Side-chain swaps in a minibinder against a phage tail terminator protein

The target is a phage tail terminator protein from Pseudomonas aeruginosa.

Target sequence: MSSAPFDHNLIIERLKDQVAVLESVGGAADFAAIKAVRDFRTPTAYVILAEETPMPRSSGAPGAATRQMVQVRFGVVVATRNYRDNKGKNAMDDLRPVLGQVRDALIGWVPPGLAGARDCQLIQGQPVDYDTSVLIWTDLYQTQHAIGEPHEHTRQETGRPVVPVPKEEKVTLTAHHTHAGTKYPAGAEIYVNTLDKAFLVQHQKITVETQDAAPAAKE

Starting binder: MQKVKVEETEDGRIRFTIEIKGKVFSFEIPEDFDLSDPEGWQRVMRIIKRKARHVFPDASDDEISVLNFWAFIPFAIAFDRYMDEEERQ

The two are predicted to dock like this:
Amino acid sequence: MSSAPFDHNLIIERLKDQVAVLESVGGAADFAAIKAVRDFRTPTAYVILAEETPMPRSSGAPGAATRQMVQVRFGVVVATRNYRDNKGKNAMDDLRPVLGQVRDALIGWVPPGLAGARDCQLIQGQPVDYDTSVLIWTDLYQTQHAIGEPHEHTRQETGRPVVPVPKEEKVTLTAHHTHAGTKYPAGAEIYVNTLDKAFLVQHQKITVETQDAAPAAKE
Amino acid sequence: MQKVKVEETEDGRIRFTIEIKGKVFSFEIPEDFDLSDPEGWQRVMRIIKRKARHVFPDASDDEISVLNFWAFIPFAIAFDRYMDEEERQ
């Protein structure tokens, strides 16, 4: 139902519920405030929302859905102590089970309460050195959900919504761009609504001319 | 393992240099940057994304998104460490 940005607390609560070995699970602000090693309880995880990206719609089908699909990428940073005098044990031997449990909790799991949500998928993982006493591993995940209020429509009468064309205007691309699933080169002319135009301006794929219009510049 | 260099520029900004996939790039952060500010996170990610597109001009949008994230995490760690050292002075 909500069109708000993806709530990373859904991931935090999932991990708190499913991965008991974690001493704590926090967000980006908690990660940025990592305390001195002595006060650092491990293993701990941090969930960082990385990006939301609108996904192209399939074109060509009459009556295409009114919802907007959004791809969400988030990171899970797992930190653990590296005990050197552990009789030759590899610090990764302590970290691997924790990573496995985090991955088991997320891969294939669909975040609840979101329209059109898909299961989380692991994109990539790699270690990150922090210092000689702390080992950090970061996994990047991807999911998606739909935003946009469903419209309550019974059948419109014969006044087929030829009218409900979102206001579209022709723009000329200054760089390549994929629009509605179709790739267009620089110089191509495409028809876009106000929101798509704002996106293209923001990413410098068209020049701004006279469109001061009432920006429903929703985030 | 990612290697991050942190240095102060002559005009007082903080420069981060990182190597990813065999290529090196750097970016500068205003001295008033605040990691606890949600808009600060987004501002830094936009800076990194733009730089990644410059260094990897043939990368797809998906690849740039991944590179952005993989530069951001080491940056956040290095910045936090740098700020802690400044406070000890």

None of these binders has been made or assayed, so all structures and binding outcomes are predictions.

The first candidate carries the binder swap Lys49His, and predicted binding is reduced. Lys49, in the binder's first helix, forms a salt bridge with target Glu51, whereas the histidine version cannot be placed reliably on the target. Histidine is shorter and mostly uncharged, so it probably cannot sustain that pairing. The starting design remains the running best.

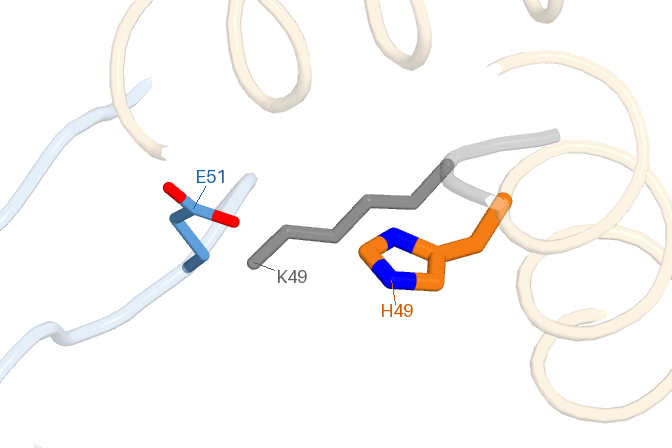
Lys49His beside target Glu51, with the old side chain in gray, the new one in orange and the target in blue. The close-ups each come from a single predicted structure, whose polar contacts are dashed; only those that persist from model to model count as bonds in the text.

Phe69Leu, in the binder's second helix, also reduces predicted binding and is dropped. The phenylalanine lies against target Ala50, Gly75, Thr138 and Leu140, while with leucine the binding mode is uncertain. The small alanine and glycine likely leave room on the target's sheet that a broad ring fills well.

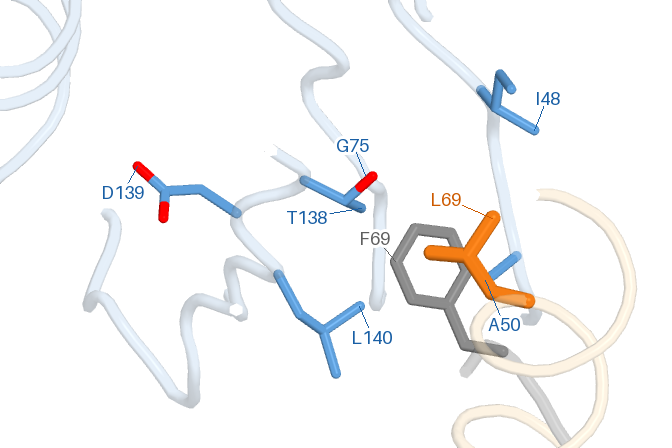
Phe69Leu with target Ile48, Ala50, Gly75, Thr138, Asp139 and Leu140.

With Trp70Phe, one position along, predicted binding is greatly improved. Tryptophan hydrogen-bonds to target Gln124 and rests on Gln124, Gly125, Gln126 and Thr138. Phenylalanine gives up the hydrogen bond and Gly125 but reaches target Leu140. Elsewhere, binder Trp41 picks up target Phe31, and binder Met45 leaves target Ala50. The smaller ring may let the whole binder seat more comfortably. This becomes the running best.

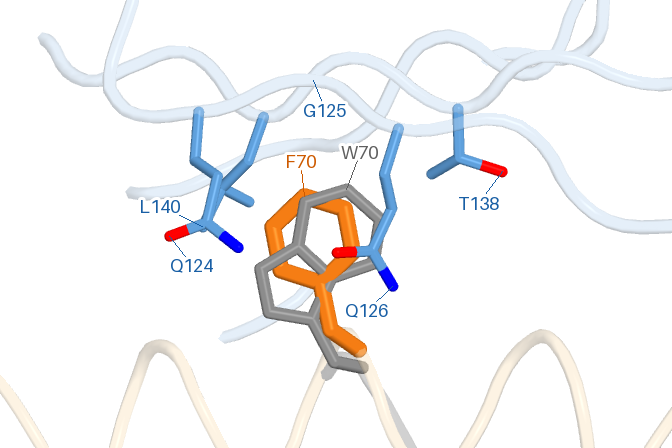
Trp70Phe with target Gln124, Gly125, Gln126, Thr138 and Leu140.

The next candidate repeats Phe69Leu, now alongside Phe70, and predicted binding is sharply reduced. Leucine keeps target Thr138 and Leu140 but loses Ala50 and Gly75, which supports the idea that the ring covers that part of the sheet. Binder Phe70 also slips off target Leu140. A new salt bridge from binder Asp84 to target Lys35 does not compensate, and Phe69 stays.

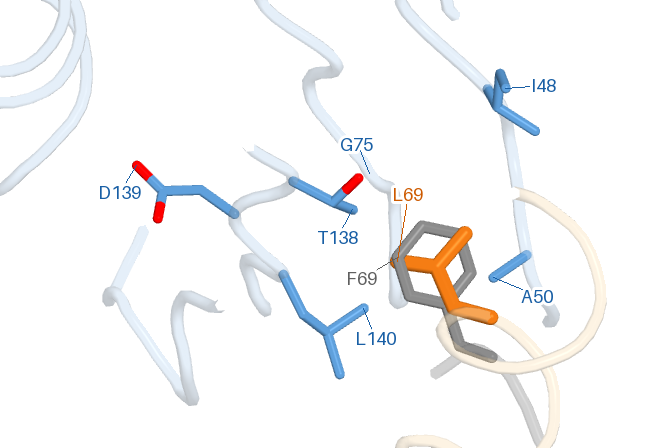
Phe69Leu among target Ile48, Ala50, Gly75, Thr138, Asp139 and Leu140.

Predicted binding is reduced by Val66Leu, a turn earlier in the same helix. Valine sits against target Leu140, whereas leucine only grazes target Arg73, Ile123, Gln124 and Leu140. Its shape may fit poorly, though the contacts do not settle the cause, since binder Arg81 also gains a salt bridge to target Asp131. Valine is retained.

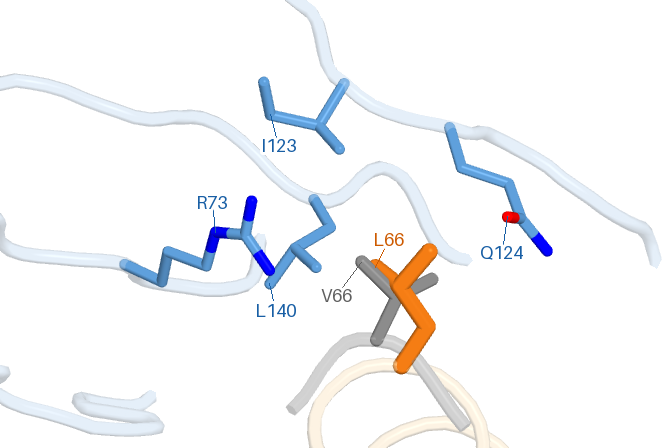
Val66Leu with target Arg73, Ile123, Gln124 and Leu140.

Ser65Tyr and Phe70Asn come together in the second helix, and predicted binding is strongly reduced. The serine's hydrogen bond to target Glu51 and the ring's packing around target Thr138 and Leu140 give way to a complex with no dependable arrangement. Crowding by tyrosine or the loss of nonpolar surface could be responsible, but the effects cannot be separated. Neither swap is kept.

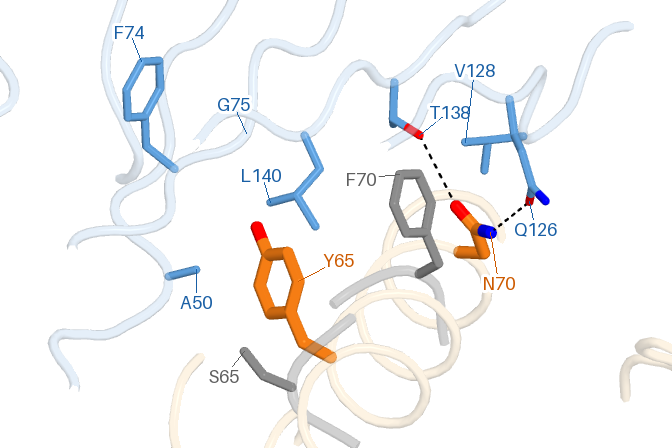
Ser65Tyr and Phe70Asn with target Ala50, Phe74, Gly75, Gln126, Val128, Thr138 and Leu140.

Arg88Glu, near the binder's C-terminus, leaves predicted binding essentially unchanged. The arginine lies close to target Arg38, another positive charge, and the glutamate finds no lasting partner. Any repulsion at this helix end is probably weak, so removing it buys little. The running best keeps Arg88.

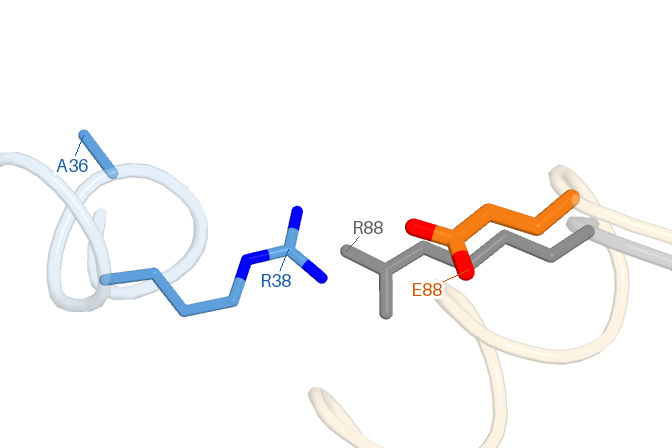
Arg88Glu with target Ala36 and Arg38.

For Ile77Gly, in the middle of the second helix, predicted binding is reduced. Isoleucine nestles against a hydrophobic patch of target Phe31, Val128 and Ile136, while glycine merely brushes target Tyr130. Removing the side chain likely leaves a gap, and glycine may also loosen the helix. The swap is discarded.

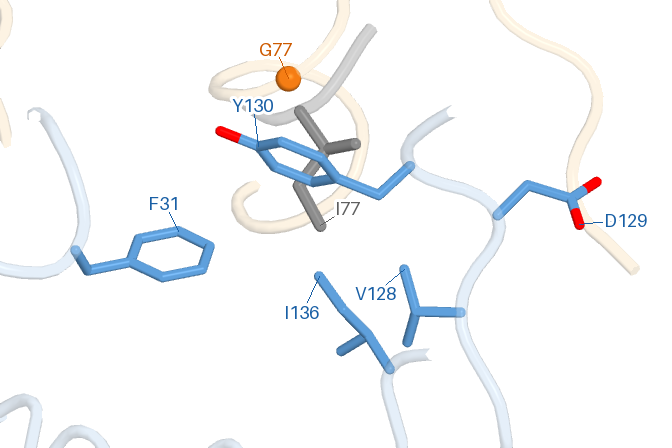
Ile77Gly with target Phe31, Val128, Asp129, Tyr130 and Ile136.

Phe70Glu reduces predicted binding too. Of the ring's partners on the target, Gln124, Gln126, Thr138 and Leu140, glutamate holds only Gln126. Although several of these are polar, the site seems to favor a flat nonpolar group over a carboxylate, which is costly to shield from water. Phe70 stays.

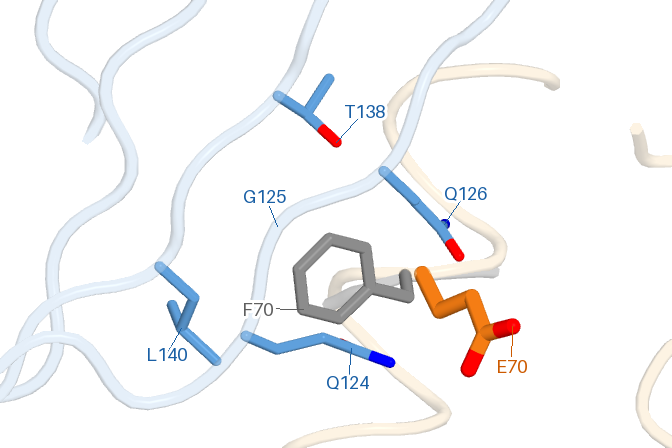
Phe70Glu with target Gln124, Gly125, Gln126, Thr138 and Leu140.

When Val66Ile is paired with Asp84Ala, predicted binding is about unchanged. Isoleucine preserves valine's contact with target Leu140 and adds Arg73 and Ile123. Farther down the helix, binder Asp84 has no stable partner, and alanine only skims target Arg38. The added packing brings no evident net benefit, and the running best stands.

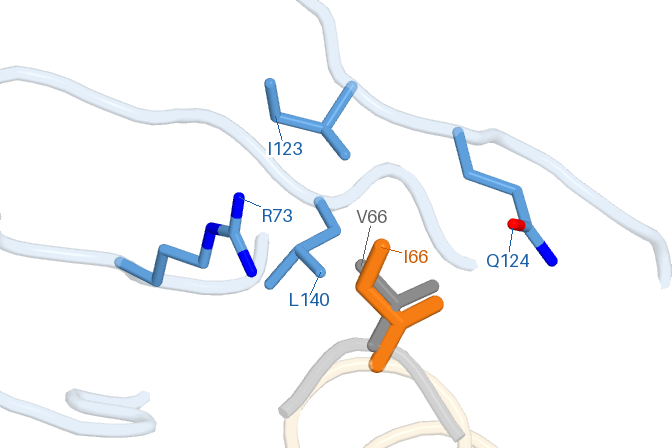
Val66Ile with target Arg73, Ile123, Gln124 and Leu140.

A candidate combining Leu35Glu, in a binder loop, with Met45Ile, in the first helix, shows reduced predicted binding. Leu35 lightly touches target Ala32 and glutamate loses that touch, while neither residue at binder position 45 steadily engages the target. The cost may be indirect, as binder Trp41 comes away from target Ala28. Neither swap can be singled out, and both are dropped.

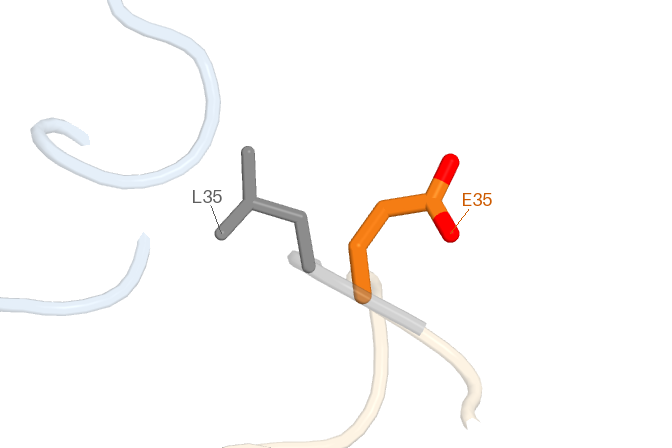
Leu35Glu, with the old binder overlaid on the new pose and no target residue near enough to draw.

Phe69Ile plus Asp80Ile leaves predicted binding roughly unchanged. Binder Ile69 retains target Ala50 and Leu140 but loses Gly75 and Thr138. Binder Asp80 hardly reaches target Ile34 and Lys35, whereas Ile80 settles against target Ile34 and Ala36. A gain in one part of the helix may be offsetting a loss in another. The pair is not carried forward.

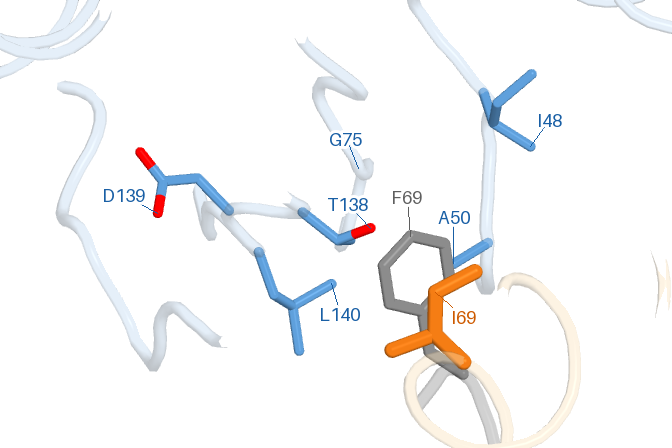
Phe69Ile with target Ile48, Ala50, Gly75, Thr138, Asp139 and Leu140.

Predicted binding is likewise unchanged with Val66Lys. Lysine trades valine's contact with target Leu140 for one with Ile123. Tolerance of a long, charged side chain suggests that this position is partly open to solvent. The running best still has valine.

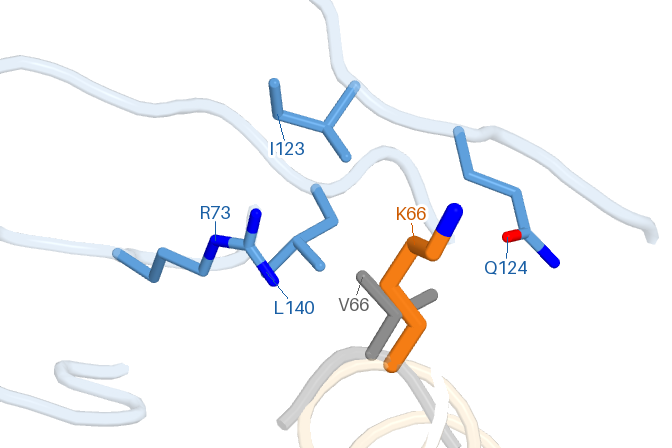
Val66Lys with target Arg73, Ile123, Gln124 and Leu140.

At the same position, Val66Thr improves predicted binding. Threonine keeps the contact with target Leu140, adds Gln124 and hydrogen-bonds to target Arg73. Binder Phe69 also gains target Ile48. The likely advantage is that threonine preserves valine's compact, branched shape while offering a hydroxyl to a polar neighbor. This is the new running best.

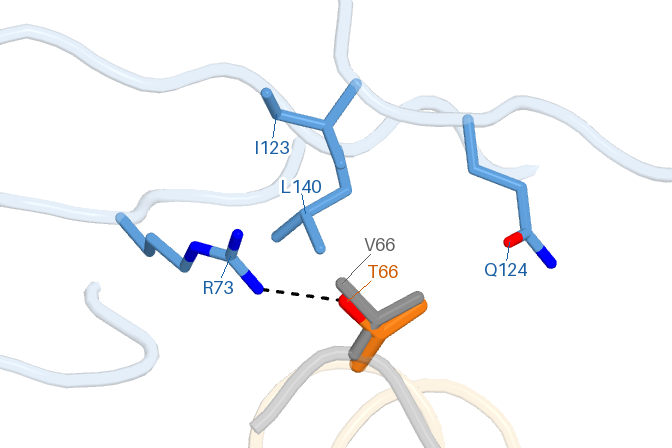
Val66Thr with target Arg73, Ile123, Gln124 and Leu140.

Pro74Ala and Asp80Ile, both in the second helix, together give improved predicted binding. In the running best, Asp80 touches target Ile34, forms a salt bridge with Arg38 and hydrogen-bonds to Tyr130. Isoleucine exchanges those polar links for nonpolar packing against target Ile34, Ala36 and Val37. Binder Pro74 has no persistent contact, and alanine only just reaches target Val128, but replacing a mid-helix proline may steady the backbone. Either swap or both could be responsible, and both are carried forward.

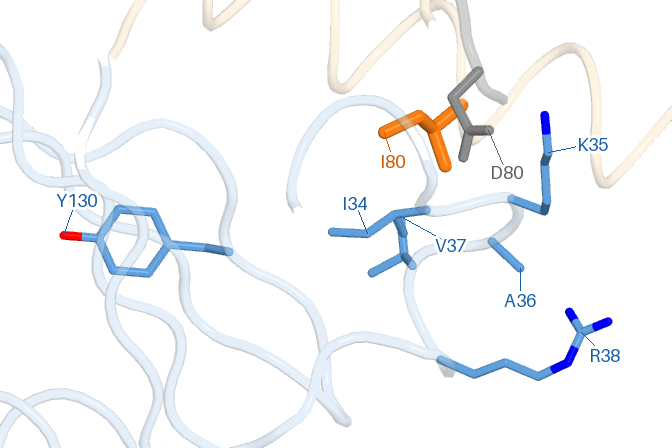
Asp80Ile with target Ile34, Lys35, Ala36, Val37, Arg38 and Tyr130.

With Gln2Pro, in the binder's N-terminal loop, predicted binding is improved. Glutamine makes only glancing contact with target Gln126, Pro127 and Val128, while proline rests against Val128. Its rigid, nonpolar ring may hold the terminus against that strand. Elsewhere, binder Ser36 shifts from packing against target Ala32 to hydrogen-bonding with its backbone. The swap is kept.

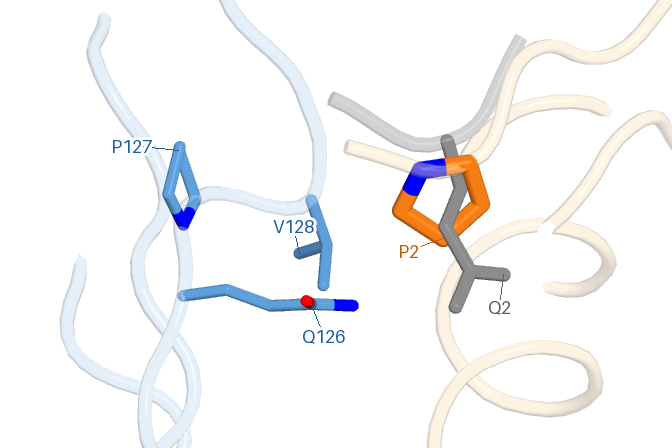
Gln2Pro, with the old binder overlaid on the new pose, beside target Gln126, Pro127 and Val128.

The top-ranked design in the series carries Gln2Pro, Val66Thr, Trp70Phe, Pro74Ala and Asp80Ile. Its predicted binding is greatly improved over the start, and its interface is modelled with confidence.

Final binder: MPKVKVEETEDGRIRFTIEIKGKVFSFEIPEDFDLSDPEGWQRVMRIIKRKARHVFPDASDDEISTLNFFAFIAFAIAFIRYMDEEERQ

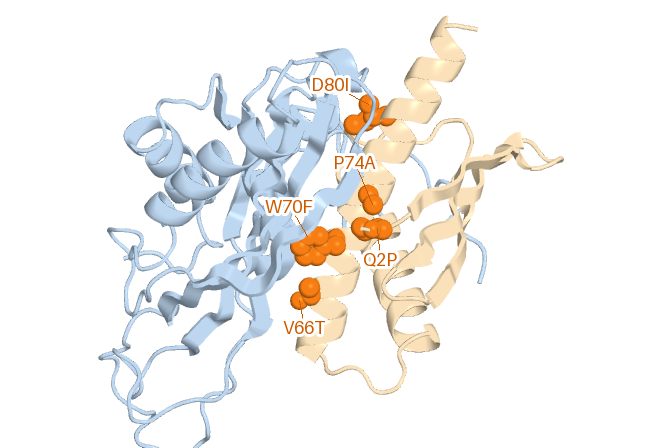
The final complex, with the target in pale blue, the binder in pale orange and the side chains that differ from the start as orange spheres.

For this target, the predictions favor a helix that lays a nonpolar face across the sheet. Binder position 69 suits phenylalanine, covering target Ala50 and Gly75, and position 70 suits phenylalanine much better than tryptophan, against target Thr138 and Leu140. Binder Trp41, Ile73 and Ile77 gather around target Phe31. Isoleucine at binder position 80, together with alanine at 74, extends that face toward target Ile34 and Ala36, and proline at position 2 adds a contact with target Val128.

Around this core, the models favor specific polar partners: binder Lys49 and Ser65 for target Glu51, and binder Asp62 and Thr66 for target Arg73. The binder residues they advise against are histidine at 49, leucine at 66 or 69, glutamate at 70 and glycine at 77, along with the pairs Tyr65 with Asn70 and Glu35 with Ile45.